Engineer: The target is a phage gp6-like head-tail connector protein from Gammaproteobacteria, or possibly one domain of it: MMLVTLEEAKHQCYVDHDFDDELITLYIKTASAAVARYIKRDDLTSENAPIEAKYATLAYVGKMYKDRDNDENQDYTHGMLPNFVTAILYPLREPTVQ

The starting design is an 81-residue minibinder: SSNREALEFLRAMVDILTNYADRKVKAADSDEARKKYRSIFLASADLLNQIDAALAKPEVTQEEVKSYAKQRRKLRRIARQ

Predicted complex (target, then binder):
């Protein structure tokens, strides 16, 4: 699942080379899956995703890329979204059922 | 299981580095470059094997994840030189 394109993510991260293309693609897929889980949507694409979902994905990719060489700051589980991401997504969140 | 998820994510990143090193070996235009990237490839492929062995165990520790992450970071830094 990729809610944003590689070029959009490279623009977000100020990247003008190809060295990290596969790493950024991994970050896009990881961030997209985490955002989709948070808003309880499994049907999203880069074509139909709400703008808030795309912005949240870009923000999360930017954080992961900023920390790409600093293990102390990177959460490899991606189980809990950072607050700066969930703040963008809050209007889209459906009520949780048990 | 969060350590296991972390180790699986780290494995994906090490796999990316391994594939990058392989492409650089094949594209090398000097013996020095080929030797450098072959060394990185062999080390990162070995790291993948170690991660796979750790994933086969019933438990994955945070210390293991941090240790493997440090090894990847070192190899990536050399690859970027």
């Amino acid at each position: 699942m990729m809610l944003v394109t590689l070029e959009e993510a490279k623009h977000q991260c100020y990247v003008d080379h190809d060295f990290d293309d596969e790493l950024i693609t991994l970050y896009i897929k990881t961030a997209s899956a985490a955002v989709a889980r948070y808003i309880k949507r499994d049907d999203l694409t880069s074509e139909n995703a709400p703008i808030e979902a795309k912005y949240a994905t870009l923000a999360y990719v930017g954080k992961m890329y900023k920390d790409r060489d600093n293990d102390e700051n990177q959460d490899y589980t991606h189980g809990m979204l950072p607050n700066f991401v969930t703040a963008i997504l809050y209007p889209l969140r459906e009520p949780t059922v048990q | 299981s969060s350590n296991r998820e972390a180790l699986e994510f780290l494995r994906a990143m090490v796999d990316i580095l391994t594939n990058y090193a392989d492409r650089k070996v094949k594209a090398a235009d000097s013996d020095e470059a080929r030797k450098k990237y072959r060394s990185i490839f062999l080390a990162s492929a070995d790291l993948l094997n170690q991660i796979d062995a750790a994933l086969a165990k019933p438990e994955v520790t945070q210390e293991e994840v941090k240790s493997y992450a440090k090894q990847r970071r070192k190899l990536r830094r050399i690859a970027r030189q």

How does it sit?

Analyst: All structures and outcomes here are computed, not measured. On binder helix 1, Phe9 nestles among the target's helical Leu26, Tyr27 and Thr30 and its loop residue Tyr76. The binder's Ala12, Met13, Ile16 and Tyr20 extend this nonpolar strip, while Arg23 pairs with target Glu22. On helix 3, Arg73 and Arg76 form salt bridges with acidic target loops.

Engineer: What do M13Y and R23Y, both on helix 1, do?

Analyst: Predicted binding is far weaker. Met13 lies against the target's Leu23 and Tyr76, and Arg23 pairs with its Glu22, but the variant has no reliable placement. A rigid ring may fit poorly where methionine bends, and tyrosine cannot form the salt bridge. Either mutation could be responsible.

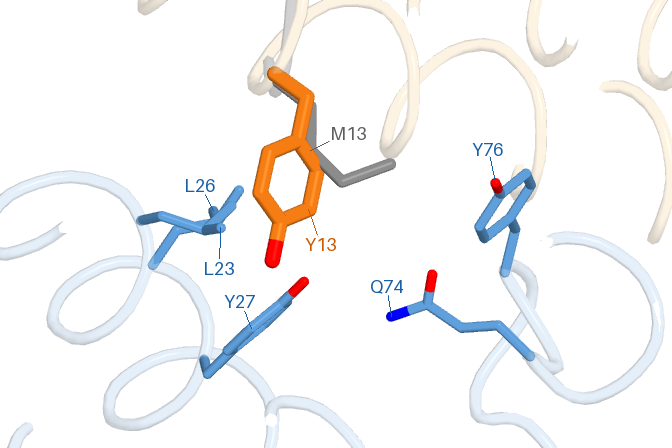
M13Y overlaid on the earlier pose near target Leu23, Leu26 and Tyr76, with the old side chain gray, the new one orange and target residues blue. In every panel, a dashed line is a polar contact in that particular model; only those that persist from model to model count as bonds in the text.

Engineer: And A12K, on the same helix?

Analyst: It ranks better and becomes the current lead. Both alanine and lysine touch target Leu26, so the contacts don't explain the gain. Lysine's long hydrocarbon stem may cover the leucine more fully.

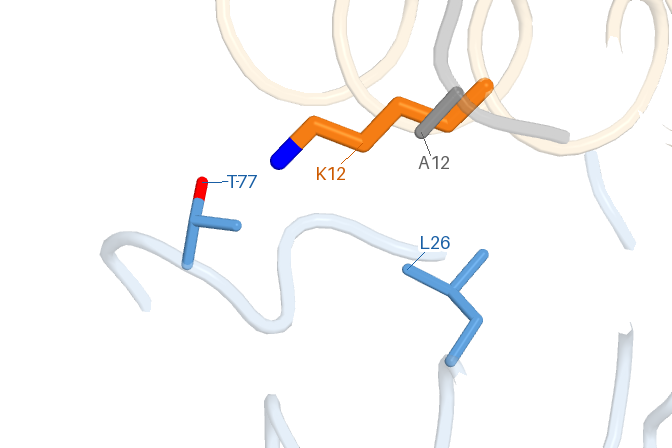
A12K beside target Leu26 and Thr77.

Engineer: What about the neighbouring pair F9I and L10Q?

Analyst: By the model, that variant is far less likely to bind. In the current lead, Phe9 touches the target's Leu26, Tyr27, Thr30, Gln74 and Tyr76, and Leu10 meets its Asp71. The variant finds no dependable pose. Isoleucine probably cannot replace the broad ring, though glutamine may also contribute.

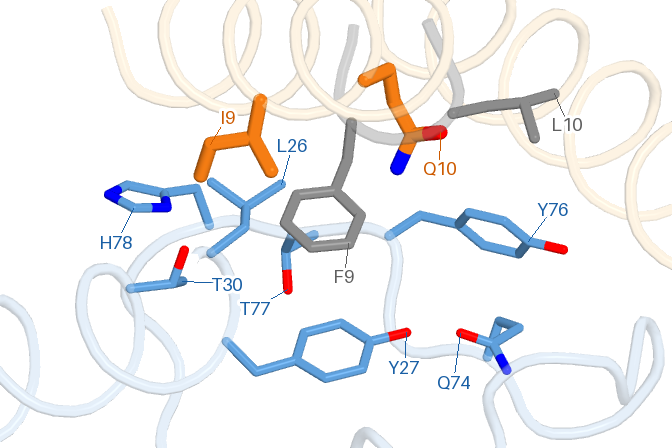
F9I and L10Q, with target Leu26, Tyr27, Thr30 and Tyr76.

Engineer: How does R76M, on helix 3, fare?

Analyst: It ranks far worse. Arg76 bridges the target's Asp20 and Asp69, despite lying near its positive Arg68. Neutral methionine loses both bridges and ends up against target Leu26 and Tyr27 as the binder repositions. Binder Arg72 and Arg73 also lose loop contacts, suggesting that Arg76 holds this helix in place.

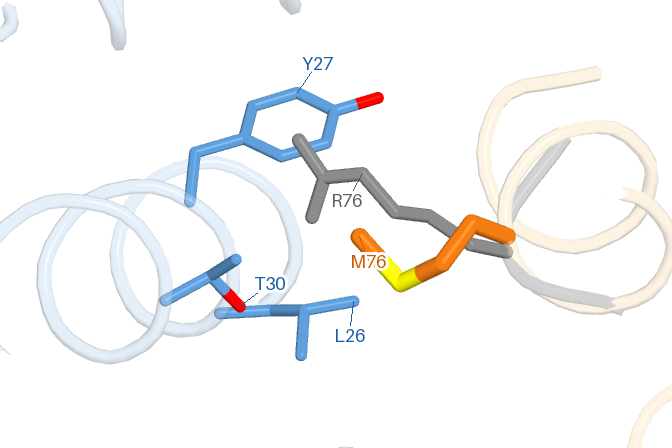
R76M near target Leu26, Tyr27 and Thr30, with the old binder overlaid on the new pose.

Engineer: Suppose the step is M13L with R80Y?

Analyst: Predicted binding is much weaker. Met13 reaches the target's Leu23, Asp71 and Gln74, whereas leucine only grazes its Leu23 and Leu26. On helix 3, Tyr80 trades arginine's contact with target Phe19 for a hydrogen bond to Asp20. Binder Phe9 also loses target Tyr27. Methionine's reach may matter, but the mutations aren't separated.

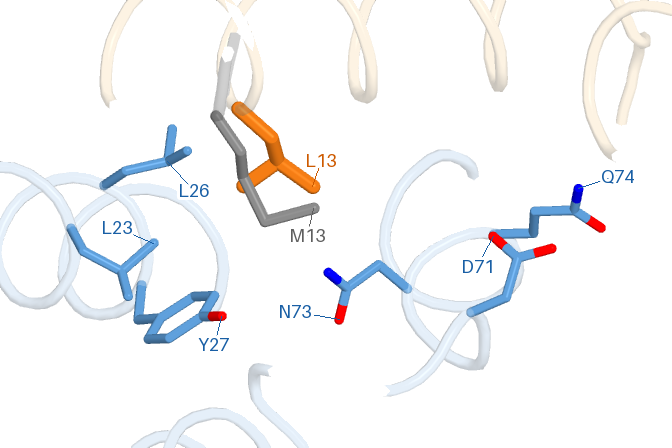
M13L among target Leu23, Leu26, Asp71 and Gln74.

Engineer: What comes of A45S and Q62K?

Analyst: The pair is more likely to bind, by the model, and carries forward. Position 45, on helix 2, has no lasting target contact either way. On helix 3, Gln62 only brushes target Asn73, while lysine hydrogen-bonds to it and to the backbone of Glu72. A positive donor suits that acidic loop, making lysine the likelier contributor, though it isn't tested alone.

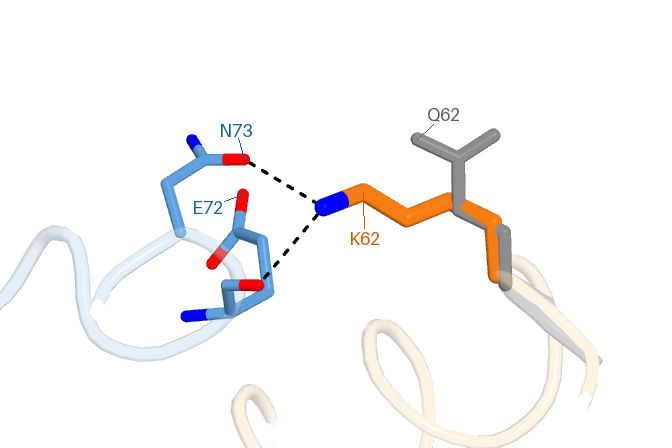
Q62K beside target Glu72 and Asn73.

Engineer: And I40V, on helix 2?

Analyst: It ranks about the same, so the current lead stays. Neither side chain engages the target, and removing one carbon there appears harmless.

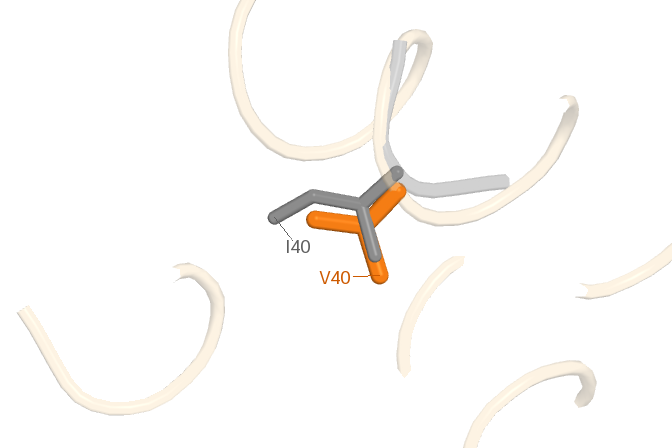
I40V, with no target residue close enough to draw.

Engineer: How about A6K with F9L, on helix 1?

Analyst: Predicted binding is far weaker. Ala6 rests against target Asp75, while lysine merely skims Gln74. Leu9 keeps the target's Leu26 and Tyr76 but loses Tyr27, Thr30 and Gln74. Leucine seems too small for this patch, although the lysine may share the blame.

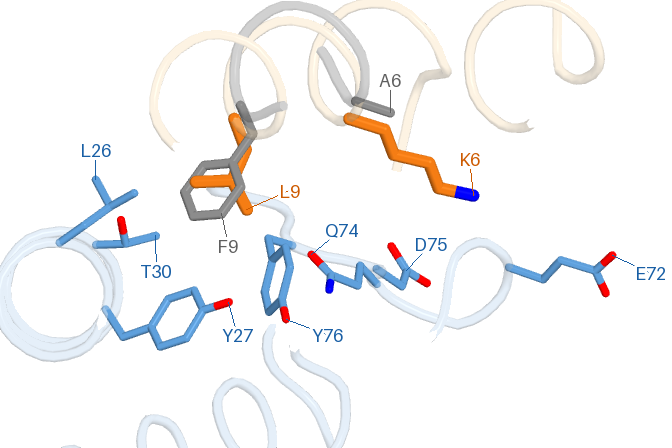
F9L and A6K, with target Leu26, Tyr27, Asp75 and Tyr76.

Engineer: What if F9L comes with A69M, on helix 3?

Analyst: That ranks far worse too. The binder sits differently, and Leu9 retains only target Leu26. Ala69 touches the target's Asp71 and Glu72, whereas methionine meets Asp71 and Gln74. The shared F9L points toward the missing ring, without proving it.

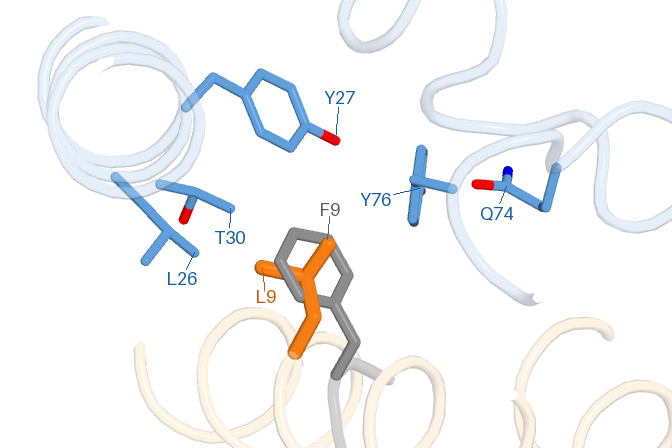
F9L with target Leu26, Tyr27, Thr30 and Tyr76.

Engineer: What does A21S do?

Analyst: Predicted binding is essentially unchanged, and the mutation isn't kept. Although on helix 1, position 21 makes no persistent target contact, so the added hydroxyl presumably has little to offer.

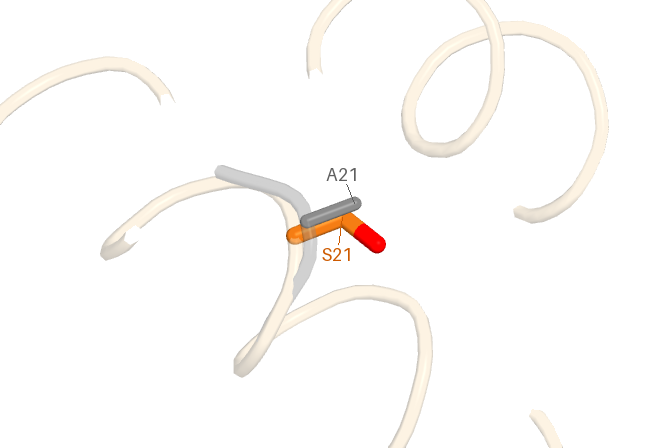
A21S, with no target residue within drawing range.

Engineer: And S2M, at the start of helix 1, with A69K?

Analyst: The pair ranks about level with the current lead, which stays. Met2 loses serine's faint contact with target Asp75, and Lys69 keeps target Asp71 but not Glu72. Binder Lys66 and Arg72 gain salt bridges to the target's Glu72 and Asp69, while Phe9, Leu10 and Met13 lose loop contacts. These changes may cancel.

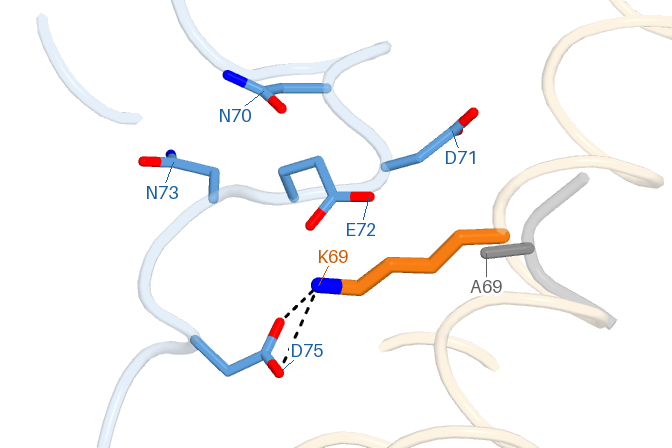
A69K near target Asp71 and Glu72.

Engineer: What happens with S2Y and R73K?

Analyst: The variant is less likely to bind, by the model. Tyr2 reaches target His78 instead of brushing Asp75. Lys73 still touches target Asp69 but loses arginine's salt bridges to Asp71 and Glu72. Charge alone may not replace arginine's longer, forked side chain, though the tyrosine's effect is unresolved.

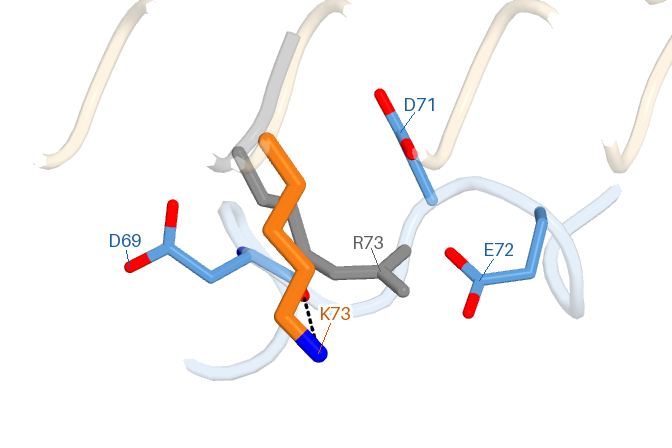
R73K with target Asp69, Asp71 and Glu72.

Engineer: How does A6L do alone?

Analyst: It ranks worse. Leucine meets target Gln74 instead of alanine's partner, Asp75. Binder Phe9 loses Gln74, and Lys62 loses its hydrogen bond to target Asn73. Despite new contacts elsewhere, bulk here appears to disturb the fit against the loop, which would also fit the A6K result.

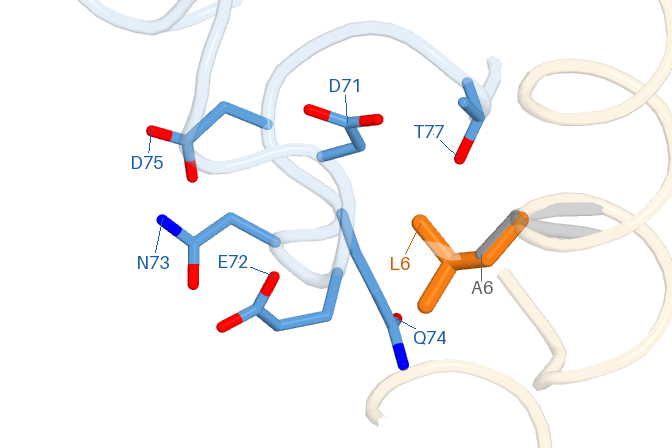
A6L near target Asn73, Gln74 and Asp75.

Engineer: What about E5G on helix 1 and R77K on helix 3?

Analyst: Predicted binding is stronger, and both join the current lead. Glu5 touches target Thr77 but sits near Asp75, another negative charge. Glycine removes that pairing and only skims the loop. Neither side chain at binder position 77 holds a target contact. Relieved repulsion is a plausible cause, though E5G isn't isolated.

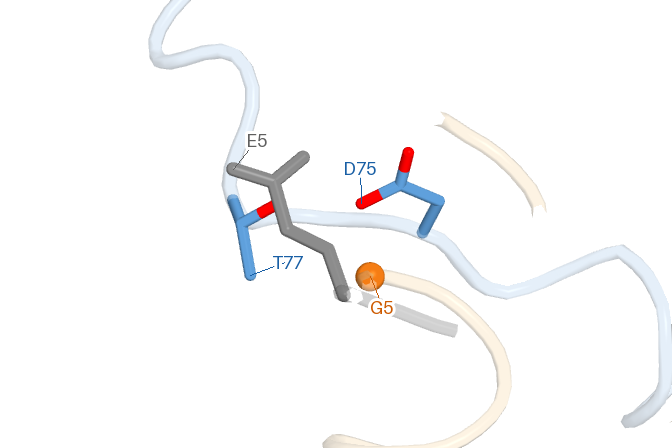
E5G beside target Asp75 and Thr77.

Engineer: And R73Q with R80E, both on helix 3?

Analyst: They rank worse. Gln73 hydrogen-bonds to the backbone of target Asp69 but gives up the salt bridges to Asp71 and Glu72. Glu80 keeps target Phe19 while bringing a negative charge near Asp20. Both mutations plausibly suit these acidic loops less well.

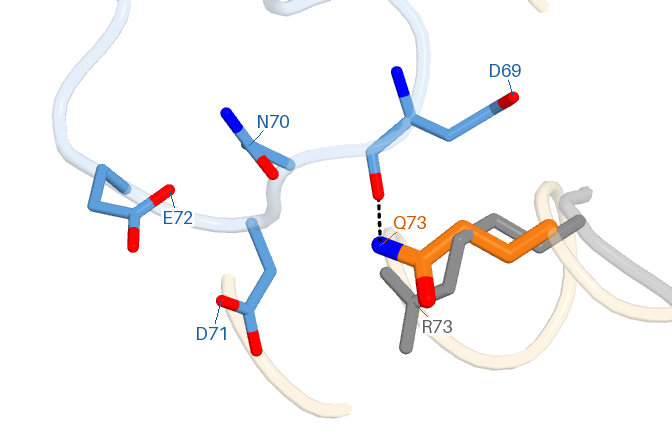
R73Q with target Asp69, Asp71 and Glu72.

Engineer: What does F9Q do?

Analyst: By the model, it is far less likely to bind. Of phenylalanine's target partners, glutamine keeps only Tyr76, losing Leu26, Tyr27, Thr30 and Gln74. This single mutation shows that the position matters, and with the isoleucine and leucine variants it suggests a need for a broad aromatic surface.

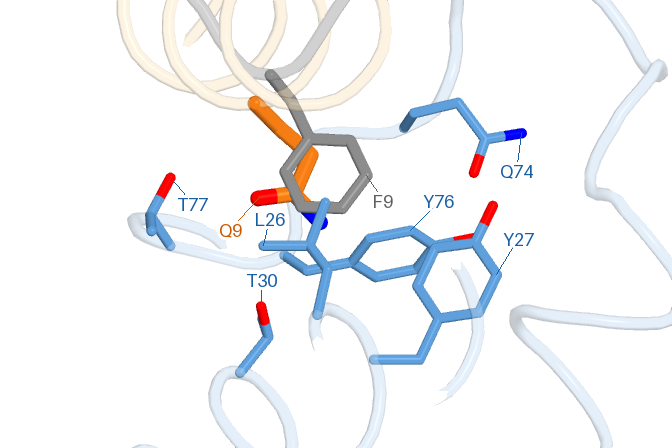
F9Q with target Leu26, Tyr27, Thr30 and Tyr76.

Engineer: Which design is best overall?

Analyst: The one carrying E5G, A12K, A45S, Q62K and R77K, which ranks far better than the start and has a confidently predicted interface: SSNRGALEFLRKMVDILTNYADRKVKAADSDEARKKYRSIFLASSDLLNQIDAALAKPEVTKEEVKSYAKQRRKLRKIARQ

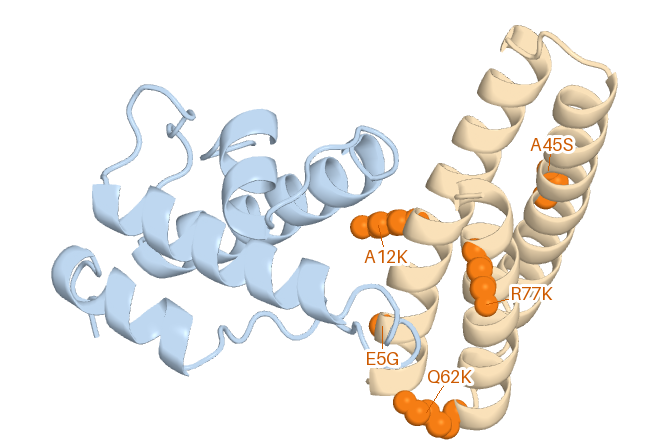
The final complex, with the target pale blue, the binder pale orange and side chains that differ from the start as orange spheres.

Engineer: So what does this target want from a binder?

Analyst: On helix 1, the predictions favor Phe9 spanning the target's Leu26, Tyr27, Thr30 and Tyr76, with Lys12 and Ile16 against its Leu26. Flexible Met13 also seems worth keeping, though it is only changed alongside other mutations. Binder Tyr20 and Arg23 complete this face at target Phe19 and Glu22.

On helix 3, they favor positive side chains facing the acidic loops: Arg76 for the target's Asp20 and Asp69, and probably Arg73 for its Asp71 and Glu72 and Lys62 for hydrogen bonds to its Glu72 and Asn73.

They argue against losing the ring at binder position 9, adding bulk at 6 or neutralizing 76, and more tentatively against acids at 5 or 80, where the target is already negative.